# Designing a minibinder for RusA

The target is a RusA family crossover junction endodeoxyribonuclease from Actinomycetes.

Target sequence: MGGLLLGTVKVHGVPAPQGSKNAFRNQYTGRIQQVESSKKVKPWRADVRAAAEGLCLSTPLDEPLLLDMVFTFMRPKGHYGSGRNAGVVRASAPSRPHGKPDLSKLARSTEDALTSAGVYRDDARIVEYGRLAKVWAGEDPDALDRPGALIRIYRLEP

Starting binder sequence: SEIEEEVQILRDEVEEALEENEDELFLRITLIDGTIITVYVEFDRREKEVFLAILIENENGWLYEQVDIPFDENAVDDILEVFEDLLIEWEASQ

Computed backbone of the complex, before any changes:
């Protein structure tokens, strides 16, 4: 860890890359109140923005920053054994999520969301990453216990 | 049933995404009772797979499923089956 910790953001939701811009539909029957698709909104970006409000910053950070971003996914059911071994991860299961979504795309969408939330003046302020990773829930010190992300923001200092 | 409307919405969105040759789809459905359903789909044409992640949550709890599905002529129906099964599981837990 380099520098002074300025804040921690825990985001609950489905980590995802950027969506495309599109129309939306808001009129549905029954129990549905609203439907939002990637054509209209960016759900992950909204989740990041909401979580970032907990930082209570009066002005965007405007100095050299280091970011940690650790994305938590849940193991699919097929990674576990059966019967006596229910709840036990199979030896053949991968140690890390190594499929989609791409880690670099997750980082970009999350940084864009933090910028839009006013956490820092511009993502150009990010000059260094500490940790950038995808992990399984319960299997990493920085993993959440549900899908989401743990973000730490540091001021770099001598 | 109420599940049928949610399933039809996802079917329409997935079919439209495929028709427009999109690589991904995000869908968020908010129910009147405060339940939020989030679906992420990514079509990997190179590996011939579909990544599907579904989160259903309210202030009391959450339920999540993640799977890889073969990207073939059955992919839409397979996506909907996973979604419908998770919705049924969620409803049973409420």
């Amino acid at each position: 860890m380099g520098g002074l910790l300025l804040g921690t953001v825990k985001v609950h939701g489905v980590p995802a890359p950027q969506g495309s811009k599109n129309a939306f539909r808001n009129q549905y029957t029954g129990r549905i109140q609203q439907v939002e698709s990637s054509k209209k909104v960016k759900p992950w970006r909204a989740d990041v923005r909401a979580a970032a409000e907990g930082l209570c910053l009066s002005t965007p950070l405007d100095e050299p920053l280091l970011l940690d971003m650790v994305f938590t996914f849940m193991r699919p059911k097929g990674h576990y054994g059966s019967g006596r071994n229910a709840g036990v991860v199979r030896a053949s299961a991968p140690s890390r999520p190594h499929g989609k979504p791409d880690l670099s795309k997750l980082a970009r969408s999350t940084e864009d969301a933090l910028t839009s939330a006013g956490v820092y003046r511009d993502d150009a302020r990010i000059v260094e990453y500490g940790r950038l990773a995808k992990v399984w829930a319960g299997e990493d010190p920085d993993a959440l216990d549900r899908p989401g992300a743990l973000i730490r923001i540091y001021r770099l200092e001598p | 049933s109420e599940i049928e409307e949610e399933v039809q919405i996802l079917r329409d969105e997935v079919e439209e995404a495929l028709e427009e040759n999109e690589d991904e789809l995000f869908l968020r459905i908010t129910l009147i009772d405060g339940t939020i359903i989030t679906v992420y789909v990514e079509f990997d044409r190179r590996e011939k797979e579909v990544f599907l992640a579904i989160l259903i949550e309210n202030e009391n709890g959450w339920l999540y499923e993640q799977v890889d599905i073969p990207f073939d002529e059955n992919a839409v129906d397979d996506i909907l089956e996973v979604f419908e099964d998770l919705l049924i599981e969620w409803e049973a837990s409420q």

Every structure and effect on binding described here is a computed prediction, not a measurement.

## The binder's sheet and first helix

Q: Binder Glu57, on strand 3, forms a salt bridge with target Arg146. Is Glu57Val likely to hurt the interaction?

A: Yes, predicted binding is far worse, and the starting design remains the incumbent, the best so far. The mutant cannot be placed reliably on the target. Valine has no charge to offer arginine, so the salt bridge is probably an important anchor.

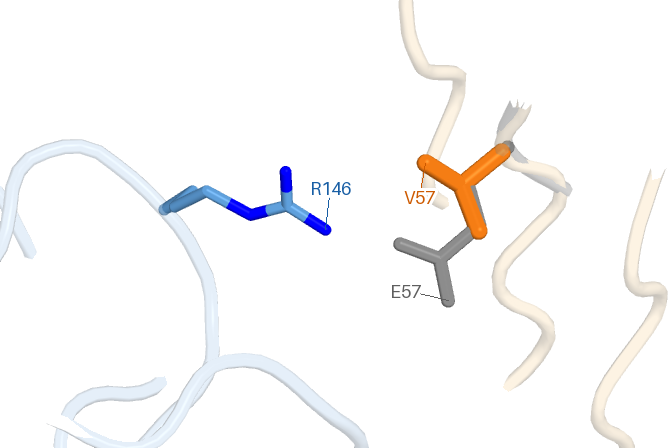
Glu57Val, laid onto the earlier pose beside target Arg146, with the old side chain gray, the new one orange and the target blue. Each close-up shows one of several predicted models, with close polar atoms joined by dashes; the discussion ignores those that don't recur across predictions.

Q: Binder Thr30 makes backbone hydrogen bonds with target Gln33 and Gln34, while binder Gln66 grazes the patch around target Pro76. With Thr30Leu and Gln66Ala as the only differences, would binding stay the same?

A: No, it is predicted to fall sharply, so the incumbent stays. No dependable pose emerges to show which mutation is responsible. Threonine suits strands, so replacing it may unsettle the backbone pairing.

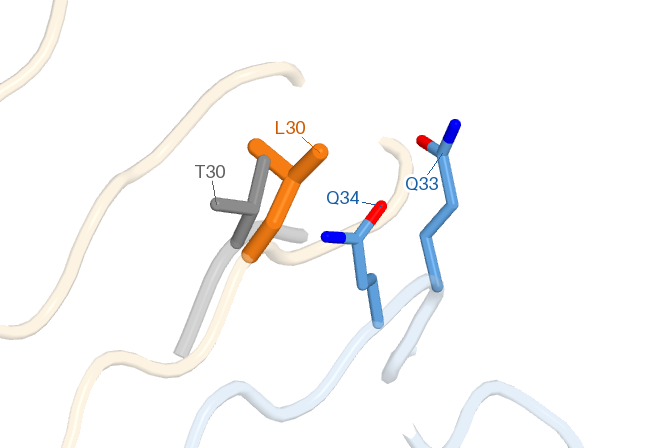
Thr30Leu with target Gln33 and Gln34.

Q: Binder Glu2, on helix 1, forms a salt bridge with target Arg31. Does Glu2Leu weaken or strengthen binding?

A: Neither; predicted binding is steady, and the mutation is not kept. Leu2 hydrogen-bonds to Arg31 through its backbone, which may make up for the missing charge pair.

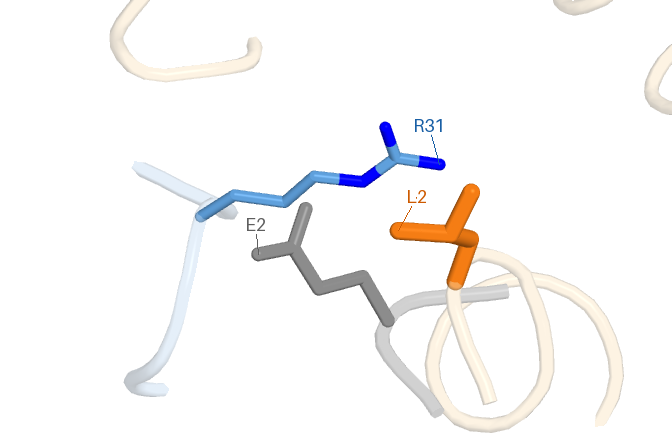
Glu2Leu with target Arg31.

Q: Binder Glu16, on helix 1, pairs with target Lys39, and binder Glu24, on strand 1, skims the target loop from Pro17 to Gly19. Is Glu16Asp with Glu24Gln predicted to be an improvement?

A: Yes, and this mutant becomes the incumbent. Asp16 has no stable contact, Gln24 hydrogen-bonds to the backbone of target Gln18, and binder Gln66 settles against target Pro76. An amide can donate a hydrogen bond where a carboxylate cannot, which may suit this loop, though the mutations are not separated here.

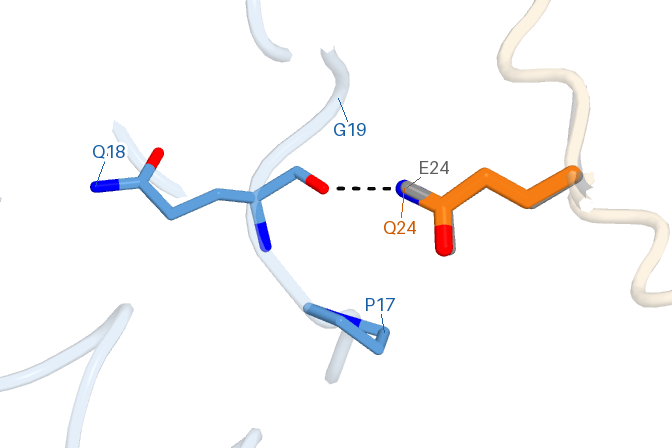
Glu24Gln with target Pro17, Gln18 and Gly19.

Q: Binder Glu22, in a loop, rests against target Lys21. Which way does affinity move with Glu22Asp?

A: Predicted affinity stays put, as does the incumbent. The shorter aspartate only brushes target Lys21 and Asn22, suggesting that the original packing contributes little.

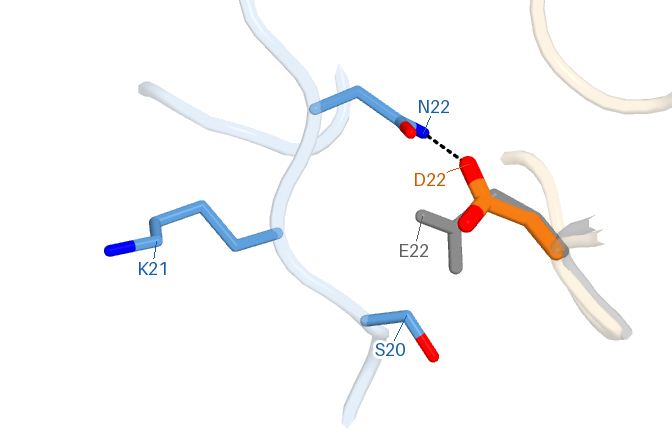
Glu22Asp with target Ser20, Lys21 and Asn22.

## The target's proline-rich patch and basic side chains

Q: Binder Tyr40, on strand 2, lies against target Ala16 and Pro17, and binder Glu65, on strand 4, forms a salt bridge with target Lys77. Are Tyr40Leu and Glu65Ser together likely to hurt?

A: Yes, predicted binding suffers badly, and both are dropped. The mutant finds no convincing placement. Losing the broad aromatic surface, the charge pair or both could be the cause.

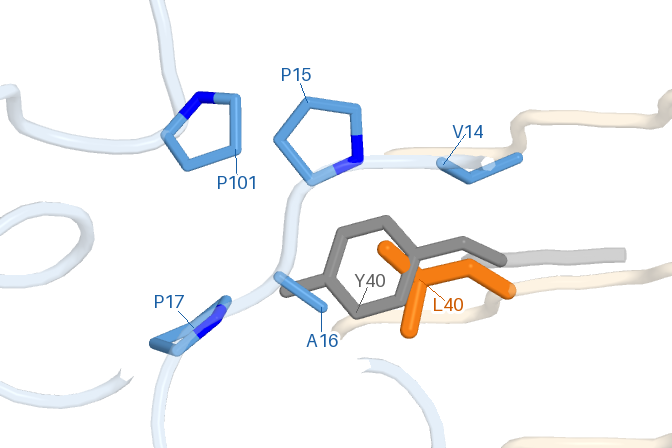
Tyr40Leu with target Val14, Pro15, Ala16, Pro17 and Pro101.

Q: Binder Glu91, on helix 2, forms a salt bridge with target Arg31. If Glu91Val were the only change, would binding remain the same?

A: Yes, it is predicted to be about the same, and the incumbent stands. Val91 has no lasting contact, and binder Glu22, Ile32 and Gln66 lose some packing. This salt bridge appears dispensable.

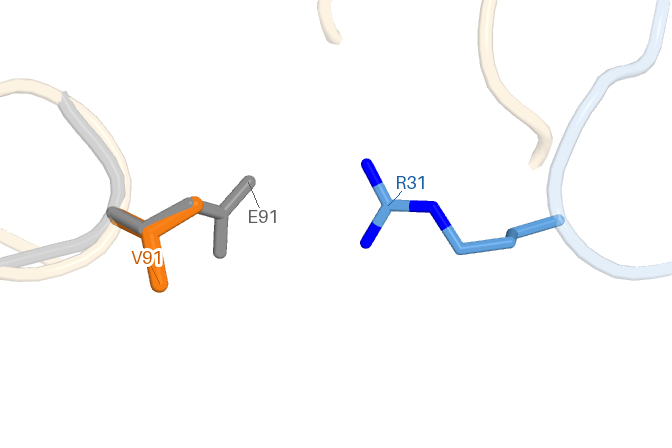
Glu91Val with target Arg31.

Q: Binder Phe26, on strand 1, contacts target Ala16, Gln18, Gly19, Ser38 and Pro43. Binder Thr38, on strand 2, touches target Val14 and Pro43. Do Phe26Gln and Thr38Asp together weaken or strengthen binding?

A: They strengthen predicted binding, and both are carried forward. Gln26 still touches Ala16 and Pro43 and adds a hydrogen bond to the backbone of target Pro17. Binder Glu22 gains a hydrogen bond to target Ser20, and binder Tyr40 reaches target Pro101. Asp38 sits near the like charge of target Asp47, a cost the new contacts may outweigh. Neither mutation can be credited alone.

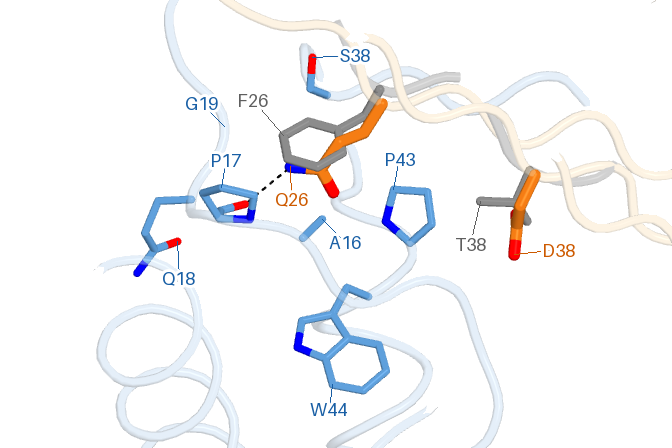
Phe26Gln and Thr38Asp with target Ala16 to Gly19, Ser38, Pro43 and Trp44.

Q: Binder Glu2 now makes only glancing contact with target Arg31. Is Glu2Leu predicted to improve on this incumbent?

A: No, the two are roughly equal, and Glu2 stays. The Leu2 backbone again hydrogen-bonds to Arg31, so the choice of side chain seems to matter little.

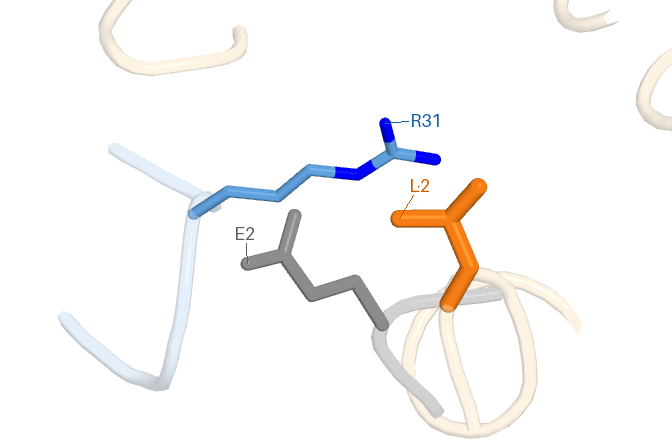
Glu2Leu beside target Arg31.

## Around target Arg146 and along the binder's first helix

Q: Binder Trp62, on strand 4, sits against target Met74, Arg146 and Pro147. Which direction does affinity take with Trp62Phe?

A: Upward, by prediction, making this the incumbent. Phe62 keeps Met74 and Arg146 but gives up Pro147, and binder Glu5 loses a hydrogen bond to target Thr29. The smaller ring may fit more easily, but the contacts do not explain the gain.

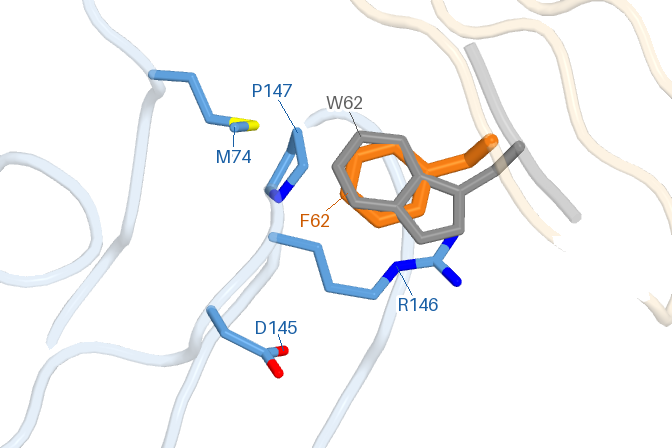
Trp62Phe with target Met74, Asp145, Arg146 and Pro147.

Q: Binder Asp16 has no regular partner on the target. Is restoring the original residue with Asp16Glu likely to hurt?

A: No, the predicted interaction hardly changes, and Asp16 stays. Glu16 finds no partner either. This hints that Glu24Gln drove the earlier joint gain, although the surrounding design has since changed.

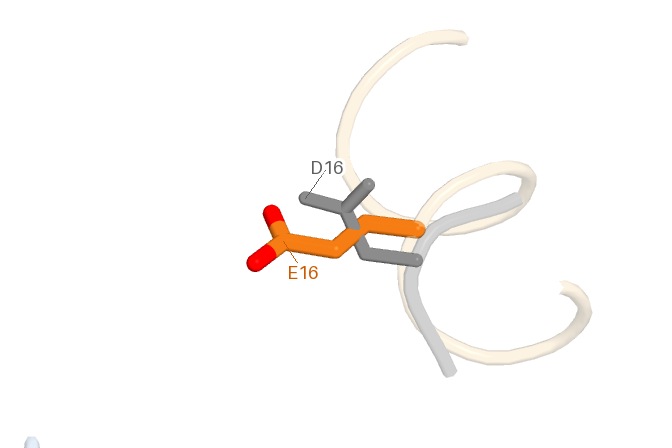
Asp16Glu, with no target residue near enough to draw.

Q: Binder Arg28, on strand 1, touches target Pro43 and forms a salt bridge with target Asp47. Binder Leu55, on strand 3, covers target Gly13 and Val14. Would binding be unchanged by Arg28Met with Leu55Tyr?

A: No, it is predicted to decrease, and neither is kept. Met28 contacts target Glu36 and Pro43 without the salt bridge, while Tyr55 trades Val14 for target Arg146 and Pro147. Binder Gln26 loses target Ala16 and Pro17. The lost charge pair or the bulkier ring may cost more than is repaid by new contacts, including hydrogen bonds to the Val14 backbone.

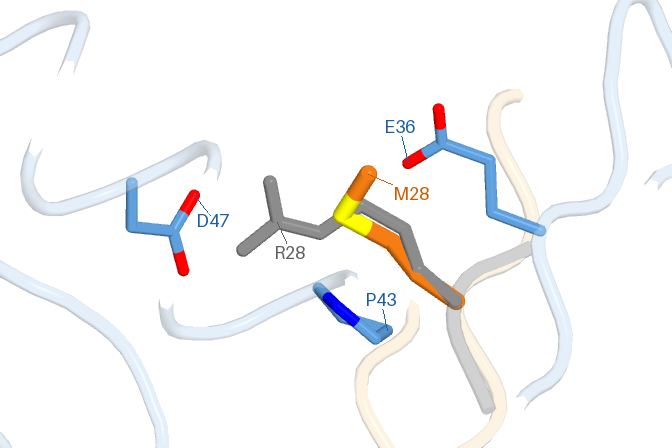
Arg28Met with target Glu36, Pro43 and Asp47, the old binder laid onto the new pose.

Q: Binder Glu57 pairs with target Arg146, and binder Glu89, on helix 2, with target Lys77. Do Glu57Ile and Glu89Trp together weaken or strengthen binding?

A: They greatly weaken predicted binding, so the incumbent holds. Both salt bridges vanish, and the hydrophobic replacements scarcely reach their partners. The result echoes Glu57Val, so losing Glu57 may be enough to explain it; the share of Glu89Trp is unknown.

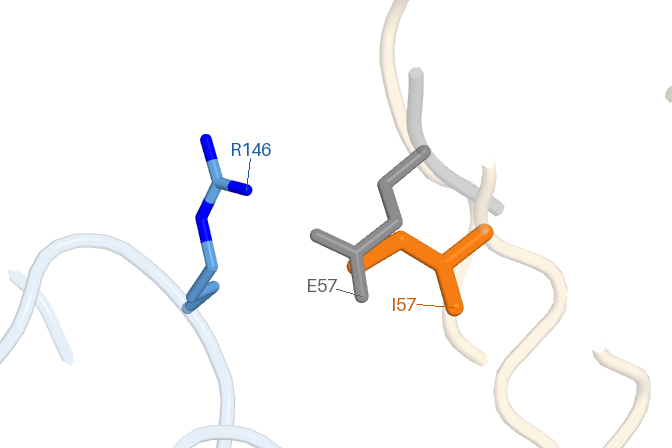
Glu57Ile with target Arg146.

Q: Binder Glu6, on helix 1, has no consistent target contact in the incumbent. Is Glu6Asn predicted to be an improvement?

A: Yes, and it becomes the incumbent. Asn6 only brushes target Gln27, but the pose shifts. Binder Ile9 and Glu13 now lean on target Arg25, and Glu13 forms a salt bridge with target Lys21. The benefit probably comes from this rearrangement, though the contacts of Asn6 do not reveal why it happens.

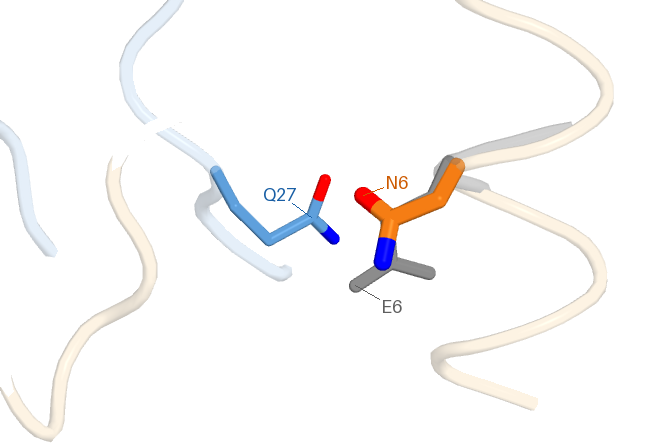
Glu6Asn with target Gln27, the old binder laid onto the new pose.

## Around target Lys77 and Lys100

Q: Binder Gln66, on strand 4, rests on target Pro76, and binder Glu89 pairs with target Lys77. Where does affinity move with Gln66Trp and Glu89Asp?

A: Steeply downward in the prediction, and both are discarded. Trp66 contacts target Pro76 and Trp136 and hydrogen-bonds to the backbone of target Met74. Asp89 loses Lys77, and binder Ile9 and Glu13 each lose a recently gained contact. Aspartate may be too short for the salt bridge, or tryptophan's bulk may displace the binder.

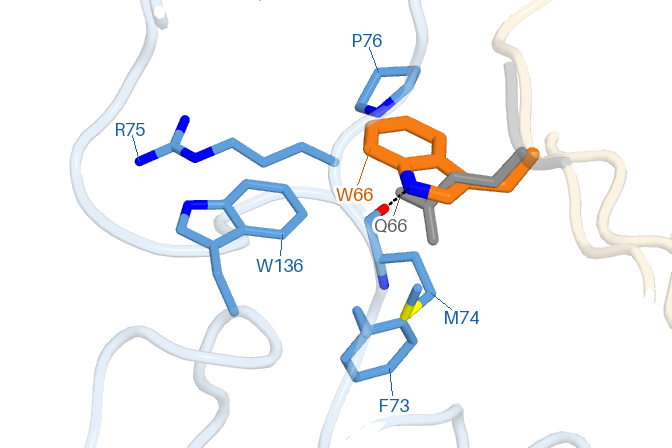
Gln66Trp with target Phe73 to Pro76 and Trp136.

Q: Binder Phe51, on strand 3, presses against target Lys100 and Pro101. Is Phe51Glu likely to hurt the interaction?

A: Yes, the predicted loss is large, and Phe51 stays. Glu51 touches Lys100 without forming a salt bridge and loses Pro101. Binder Asp44 also leaves Lys100, and helix 1 loses packing against target Arg25. Despite the lysine's charge, this patch seems to prefer a nonpolar surface at position 51.

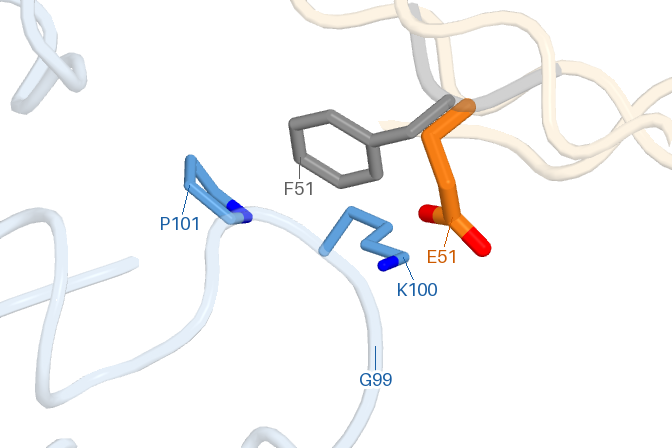
Phe51Glu with target Gly99, Lys100 and Pro101.

Q: Binder Leu31, on strand 1, touches target Gln27, and binder Glu65 pairs with target Lys77. With only Leu31Asp and Glu65Pro changed, would binding remain the same?

A: No, it is predicted to drop sharply, and the incumbent stays. Neither new residue holds a target contact, and binder Glu13 loses packing against target Arg25. Proline removes the charge and may distort the strand, while aspartate replaces a hydrophobic side chain; either could be responsible.

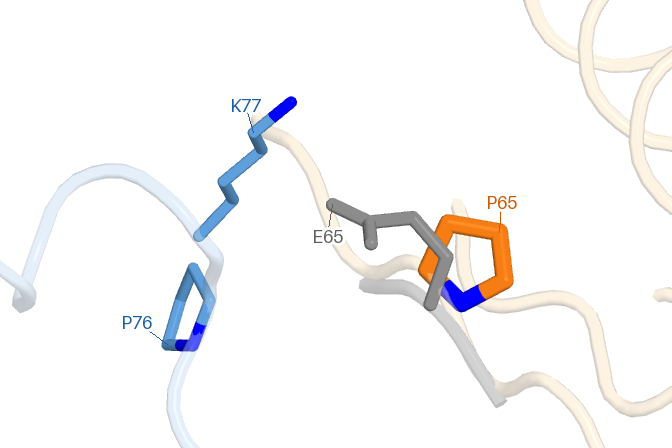
Glu65Pro with target Pro76 and Lys77.

## The whole interface

The best design carries Glu6Asn, Glu16Asp, Glu24Gln, Phe26Gln, Thr38Asp and Trp62Phe. It is predicted to bind far better than the start, with a confidently modelled interface.

Final binder sequence: SEIEENVQILRDEVEDALEENEDQLQLRITLIDGTIIDVYVEFDRREKEVFLAILIENENGFLYEQVDIPFDENAVDDILEVFEDLLIEWEASQ

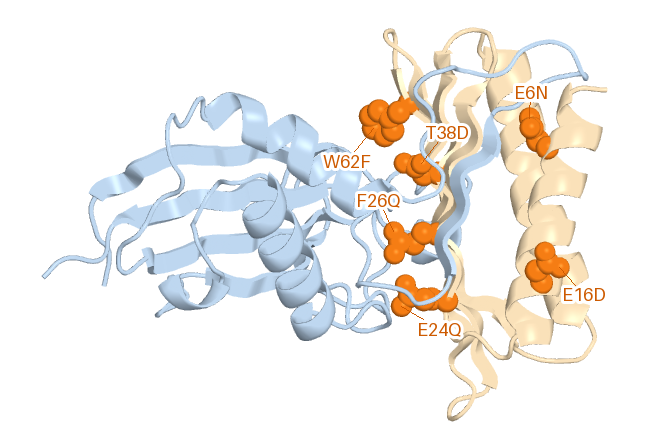
The final complex, with the target pale blue, the binder pale orange and side chains that differ from the start as orange spheres.

The predictions favor a binder whose first strand pairs, through the backbones of Gln26, Arg28 and Thr30, with the target stretch from Lys21 to Gln27. Binder Ile9 and Glu13 support this pairing at target Arg25. Glutamines at binder positions 24 and 26 supply hydrogen bonds to the backbone of target Gln18 and Pro17, although each arrived with another mutation.

Single mutations give the clearest preferences: glutamate at binder position 57 for target Arg146, a nonpolar ring at 51 for target Lys100 and Pro101, phenylalanine over tryptophan at 62, and asparagine over glutamate at 6. Paired mutations suggest, less firmly, keeping binder Tyr40 against the target's prolines, Arg28 opposite target Asp47, and Glu65 and Glu89 around target Lys77.

Binder positions 2, 16, 22 and 91 tolerate the substitutions tried. The predictions argue against removing the acids that meet target Arg146 and Lys77, replacing nonpolar packing with a charge at binder position 51, and assuming that a bulkier side chain with more contacts makes a better design.